Student: The target is a Semaphorin-6D-like protein from Perciformes: SKLSQIVVDVSAGPYKDRTVMFLGSDDGRVLKLLTSTHPNDNFGSKLLEDIHVYNPSKCNVQGQEDRRVLALELDKERHALFVAFSSCVIRVPLSRCSQHGACR

The starting design is a 92-residue minibinder: SESEYLEEILKILNKIRDADSEDEALDHVVEILIDVLGLDEKKVEKIKKKNPKFFKELLEIFQAALSLSPSEILDVMEIIKKQVKKAIKSLN

Predicted structure:
Amino acid sequence: SKLSQIVVDVSAGPYKDRTVMFLGSDDGRVLKLLTSTHPNDNFGSKLLEDIHVYNPSKCNVQGQEDRRVLALELDKERHALFVAFSSCVIRVPLSRCSQHGACR
Amino acid sequence: SESEYLEEILKILNKIRDADSEDEALDHVVEILIDVLGLDEKKVEKIKKKNPKFFKELLEIFQAALSLSPSEILDVMEIIKKQVKKAIKSLN
Repeated sequence: SKLSQIVVDVSAGPYKDRTVMFLGSDDGRVLKLLTSTHPNDNFGSKLLEDIHVYNPSKCNVQGQEDRRVLALELDKERHALFVAFSSCVIRVPLSRCSQHGACR
Repeated sequence: SESEYLEEILKILNKIRDADSEDEALDHVVEILIDVLGLDEKKVEKIKKKNPKFFKELLEIFQAALSLSPSEILDVMEIIKKQVKKAIKSLN
């Protein structure tokens, strides 16, 4: 698969001091990466999620399957990433509180 | 070759990481766009002047790109080239 879209959130996390990168693919996925912000970190990004965003029940309108992510739009007010495909737009929540604990 | 192309990209990405100021880092962003991606120098400089926020977003992408695999870095370079070309078209 090939990455086709990118958007970066430089004020992520509760202290707005994290950088998260979202990478959209031509097979309907979005990779969510936490990038390093510390100059002495030994390593690069950490893969947080591999999100299978393409939804056939919404996006396969004409019987043709086009899973390519065509656009990514970060909406921090709605706490969402909007992912555009040729036939649909899918909303991906940026974060959710755990059912087992308090929001952190 | 592809390996030489990737080497050139990584060299400039490391310059971005090692920059002493945002202005120095942004100069290296321009360096990638012109010298590696082959975009027109006058148009790139015009966008940088007219839309500095766009260039700050590019800087953030390039800084994060250091964490990616070689094939992912190449994909990101193609995405950025297309985004800058689109921004250049909107100047006209």

How does it sit?

Tutor: Its fourth and fifth helices lie across strands and loops of the target. On helix 4, Glu60 meets the target's Val10, Ile61 its Ile6 and Val8, and Ala64 its Met21 and Thr35. Helix 5 covers the target from Lys2 to Ile6. All structures and outcomes here are a model's predictions, plausible but unverified by experiment.

Student: What happens with tyrosine in place of Ile79?

Tutor: Predicted affinity decreases. On helix 5, isoleucine rests against the target's Ser4, Gln5 and Ile6. The ring may be too bulky, though the variant's placement is uncertain.

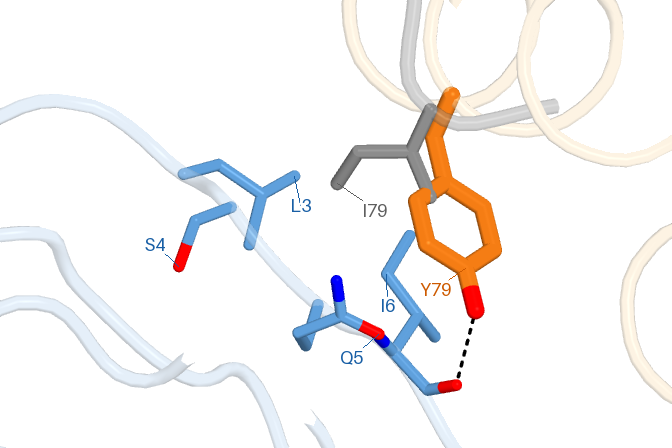
Tyrosine (orange) in place of Ile79 (gray), with target residues Leu3 to Ile6 in blue. The close-ups each come from a single predicted structure, whose polar contacts are dashed; the text goes by what most predictions agree on, which may be fewer bonds.

Student: And leucine in place of Asp75?

Tutor: Computed binding goes down sharply, with no reliable placement. Asp75, on helix 5, touches target Lys2 and hydrogen-bonds to the backbone of target Leu3, a bond that leucine's side chain cannot make.

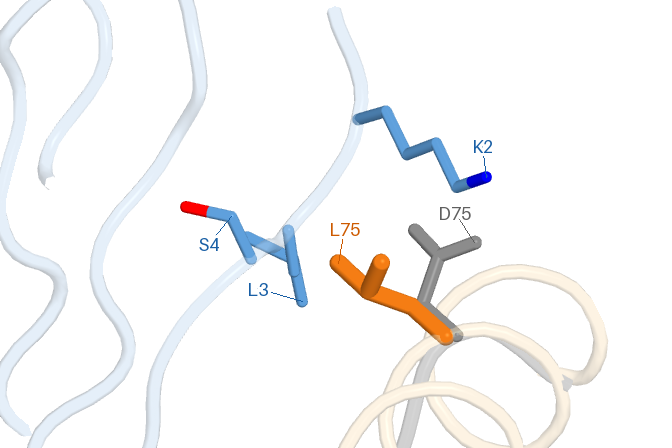
Leucine in place of Asp75, overlaid on the parent's pose beside target Lys2, Leu3 and Ser4.

Student: Methionine in place of Glu60?

Tutor: The modelled interaction gets stronger, and this becomes the parent sequence for further changes. Both residues touch target Val10, but an uncharged, greasy side chain probably suits valine better.

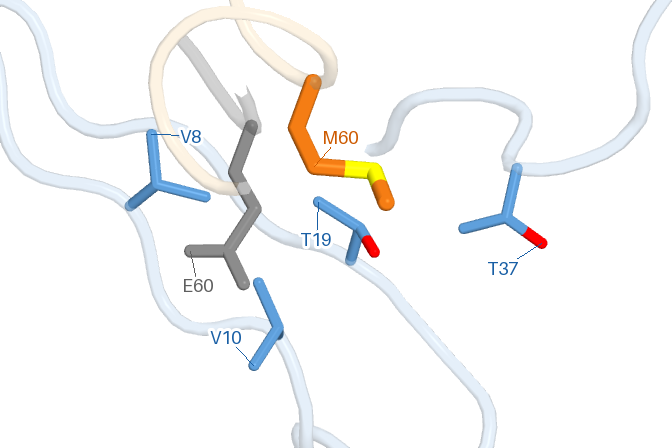
Methionine in place of Glu60, near target Val8, Val10 and Thr19.

Student: What about tyrosine in place of Glu57?

Tutor: It is predicted to be very harmful. Glu57, on helix 4, only grazes target Val8, and the variant has no dependable pose, so the contacts leave this unexplained.

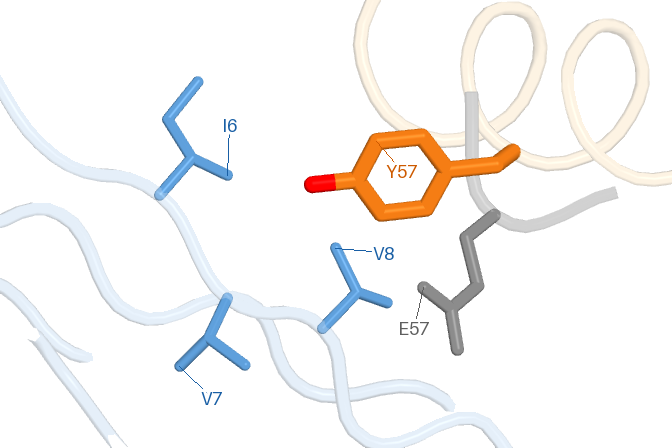
Tyrosine in place of Glu57, near target Ile6, Val7 and Val8.

Student: Methionine in place of Ala64?

Tutor: Predicted affinity increases greatly, and the change joins the parent sequence. Methionine keeps alanine's contacts with target Met21 and Thr35 and also reaches Thr19, Leu33, Leu34 and Ser45, its backbone hydrogen-bonding to that serine. It seems to fill a largely hydrophobic space that alanine leaves empty. The binder's Glu57 and Leu68 also settle against target Val8 and Leu23, respectively.

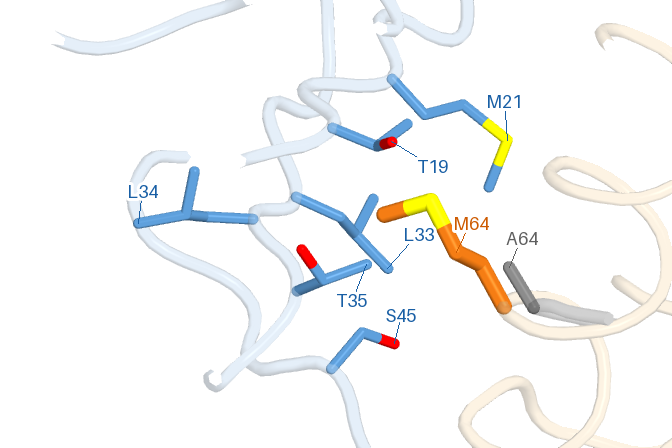
Methionine in place of Ala64, among target Thr19, Met21, Leu33, Leu34, Thr35 and Ser45.

Student: How does phenylalanine in place of Glu57 fare?

Tutor: The modelled interaction gets much weaker. Glutamate lies against target Val8, whereas the ring finds no lasting partner. Met60 also loses target Thr19, Ile61 loses target Val8, and Ser67 loses a hydrogen bond to target Ser45, suggesting that helix 4 is unseated.

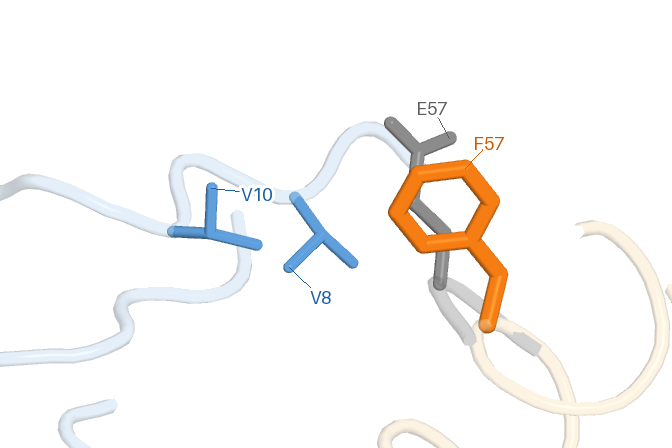
Phenylalanine in place of Glu57, near target Val8 and Val10.

Student: Phenylalanine in place of Leu68, with arginine in place of Asp75?

Tutor: Computed binding goes down steeply, and the pose is uncertain. In the parent sequence, loop residue Leu68 touches target Leu23 and Leu33, while Asp75 meets target Lys2 and Leu3. Crowding by the ring or repulsion between arginine and lysine could be responsible.

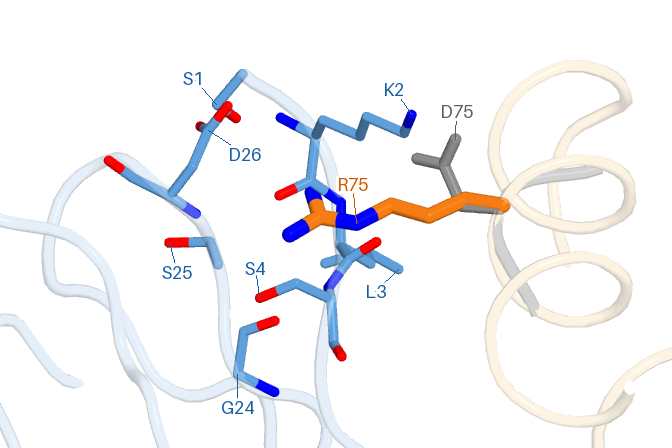
Arginine in place of Asp75, overlaid on the parent's pose near target Lys2, Leu3 and Asp26.

Student: Aspartate in place of Glu57, with glutamate in place of Ile79?

Tutor: This pair is predicted to be very harmful, and cannot be placed reliably. Aspartate may fall short of target Val8, or a charge may be costly where isoleucine covers target Leu3 to Ile6. The trial cannot separate the two.

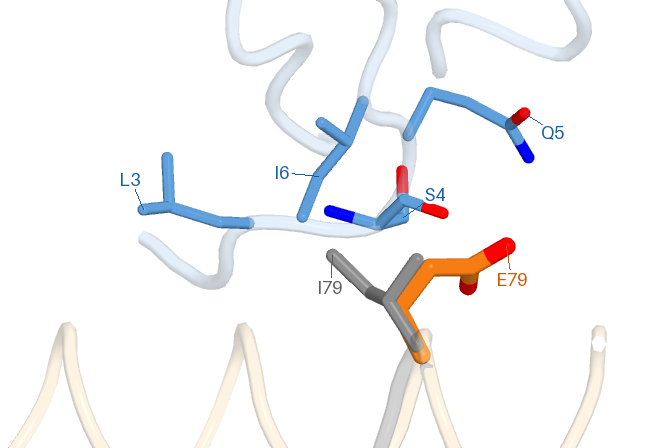
Glutamate in place of Ile79, overlaid on the parent's pose beside target Leu3 to Ile6.

Student: Leucine in place of Ile61, with asparagine in place of Asp75?

Tutor: Predicted affinity decreases greatly, leaving no trustworthy pose. Ile61 fits against target Ile6, Val8 and Met21, and Asp75 bonds to the target's Leu3 backbone. Both changes are conservative, so the branching of one residue or the charge of the other may matter.

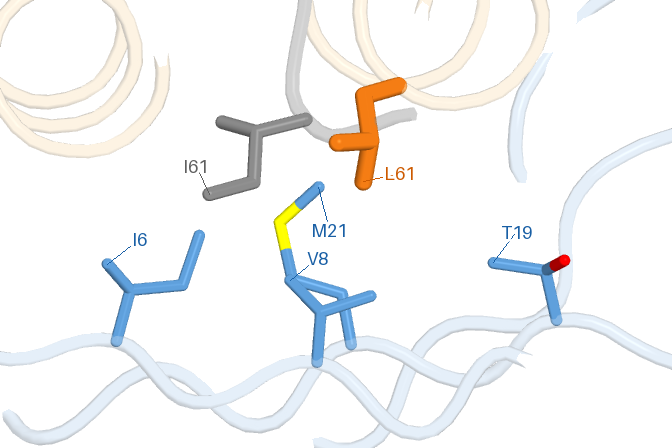
Leucine in place of Ile61, near target Ile6, Val8 and Met21.

Student: What does arginine in place of Lys82 do?

Tutor: Computed binding stays about level, so the change is not kept. Lysine, on helix 5, has no stable partner, while arginine hydrogen-bonds to the backbone of target Ser4. That bond may merely replace one with water.

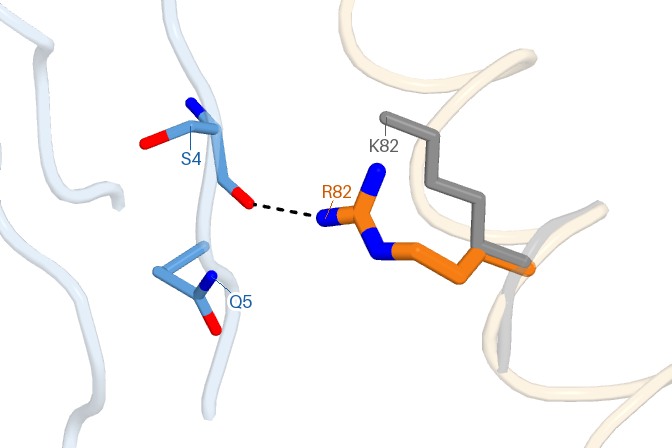
Arginine in place of Lys82, near target Ser4 and Gln5.

Student: Glutamine in place of Met64?

Tutor: The modelled interaction gets far weaker. Of methionine's target partners, only Met21 and Thr35 remain. Glu57 also loses its packing against target Val8, as does Ser67 against target Ser45. Glutamine is similar in length but polar, so hydrophobic character appears to matter here.

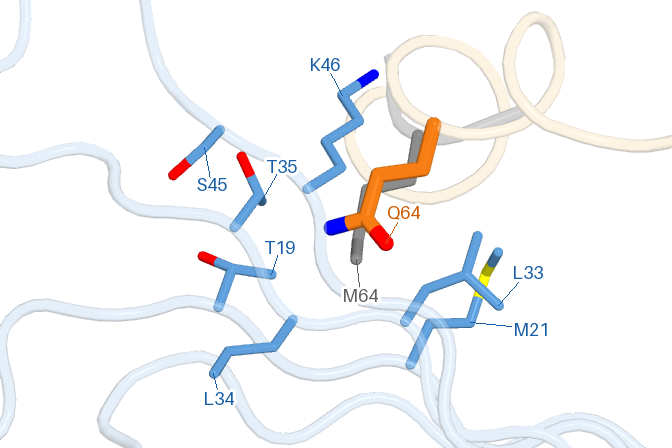
Glutamine in place of Met64, near target Met21, Leu33, Thr35 and Ser45.

Student: And aspartate in place of Glu78?

Tutor: It is predicted to be harmless, but is not adopted. Glu78, on helix 5, has no persistent contact in this parent sequence, and aspartate only brushes target Lys2. Met64's backbone bond to target Ser45 disappears at no evident cost.

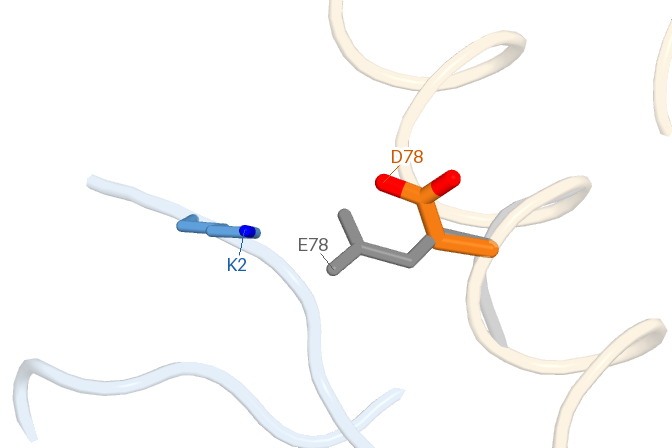
Aspartate in place of Glu78, near target Lys2.

Student: Tyrosine in place of Glu72?

Tutor: Predicted affinity hardly moves, and the parent sequence stands. Both residues touch target Leu3 from helix 5. The ring also reaches target Leu31, without apparent benefit.

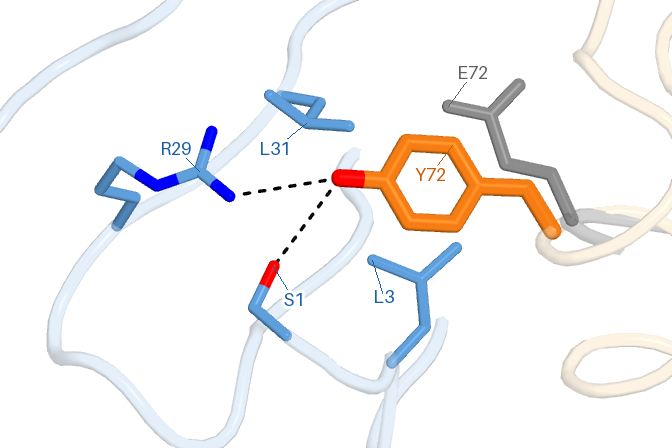
Tyrosine in place of Glu72, near target Leu3 and Leu31.

Student: Serine in place of Met64, with leucine in place of Ile79?

Tutor: Computed binding goes down a long way, and the placement is doubtful. Small, polar serine probably cannot fill the space around target Met21 and Leu33, although leucine may also fit poorly along target Leu3 to Ile6.

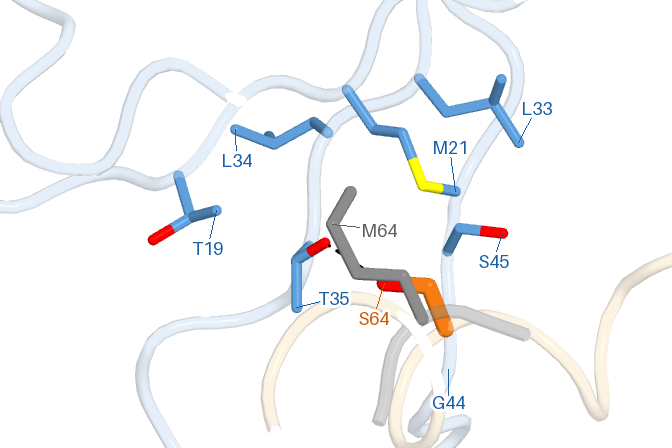
Serine in place of Met64, near target Met21, Leu33 and Thr35.

Student: Aspartate in place of Leu68, with histidine in place of Gln83?

Tutor: Together they are predicted to be very harmful, with no clear pose. Leu68 rests on target Leu23 and Leu33, whereas Gln83, on helix 5, just skims target Ile6. A charge facing those leucines is the likelier cause, but neither change is isolated.

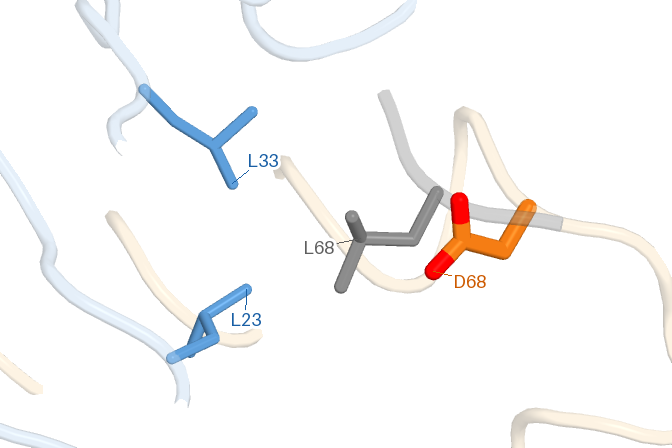
Aspartate in place of Leu68, near target Leu23 and Leu33.

Student: Lysine in place of Gln63, with glutamine in place of Glu72?

Tutor: Computed binding goes up, and both changes enter the parent sequence. Position 63, on helix 4, touches target Phe43 before and after, and position 72 keeps target Leu3, while Ser67 loses its packing against target Ser45. These contacts do not explain the gain, and neither change can take sole credit.

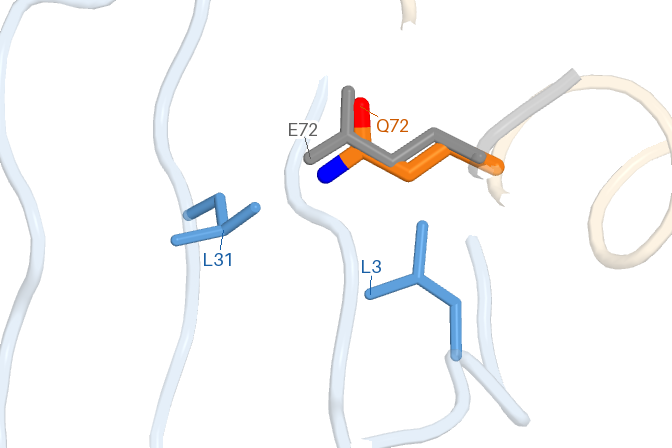
Glutamine in place of Glu72, near target Leu3 and Leu31.

Student: Arginine in place of Lys63, with aspartate in place of Glu78?

Tutor: The modelled interaction is about as strong, and neither change is kept. Arginine loses lysine's contact with target Phe43. Glu78 forms a salt bridge with target Lys2 in this parent sequence, but aspartate scarcely reaches it. Both contacts appear dispensable.

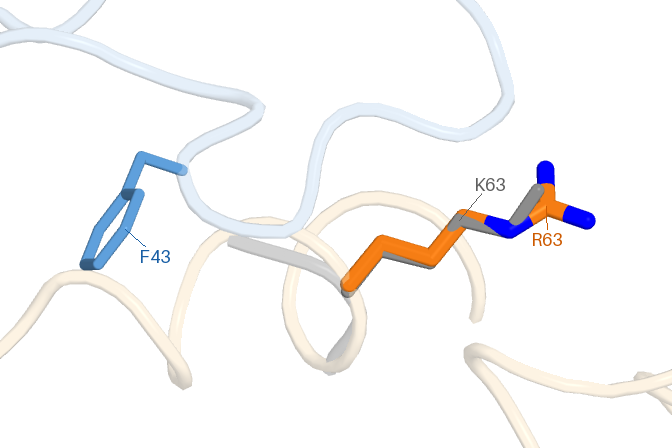
Arginine in place of Lys63, near target Phe43.

Student: Which design comes out best overall?

Tutor: The one carrying Met60, Lys63, Met64 and Gln72, whose predicted affinity is far above the starting design's and whose interface is modelled with confidence: SESEYLEEILKILNKIRDADSEDEALDHVVEILIDVLGLDEKKVEKIKKKNPKFFKELLMIFKMALSLSPSQILDVMEIIKKQVKKAIKSLN

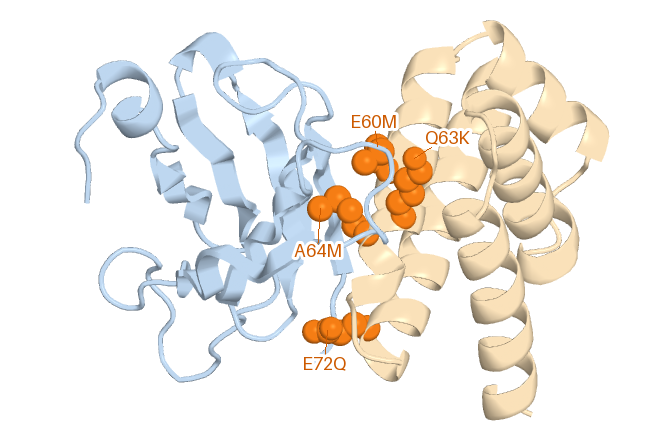
The final complex, with the target pale blue, the binder pale orange and the changed side chains as orange spheres.

Student: So what does this target want from a binder?

Tutor: The predictions favor hydrophobic side chains on helix 4 facing the target's strands. Chief is a long, nonpolar methionine at 64, reaching target Met21, Leu33 and Thr35. Beside it, Met60 covers target Val10 and Thr19, Ile61 meets target Ile6 and Val8, and Ser67 adds hydrogen bonds to target Ser45.

They also favor keeping Asp75 for its bond to the target's Leu3 backbone, the branched Ile79 along target Leu3 to Ile6, and probably a nonpolar Leu68 against target Leu23. Support for Ile61, Leu68 and the combination of Lys63 and Gln72 comes only from paired changes. Binder positions 72, 78 and 82 tolerate some variation.

The predictions argue against aromatic rings at binder position 57, polar side chains at 64, leucine at 75 and tyrosine at 79, and, less certainly, against negative charges at 68 or 79.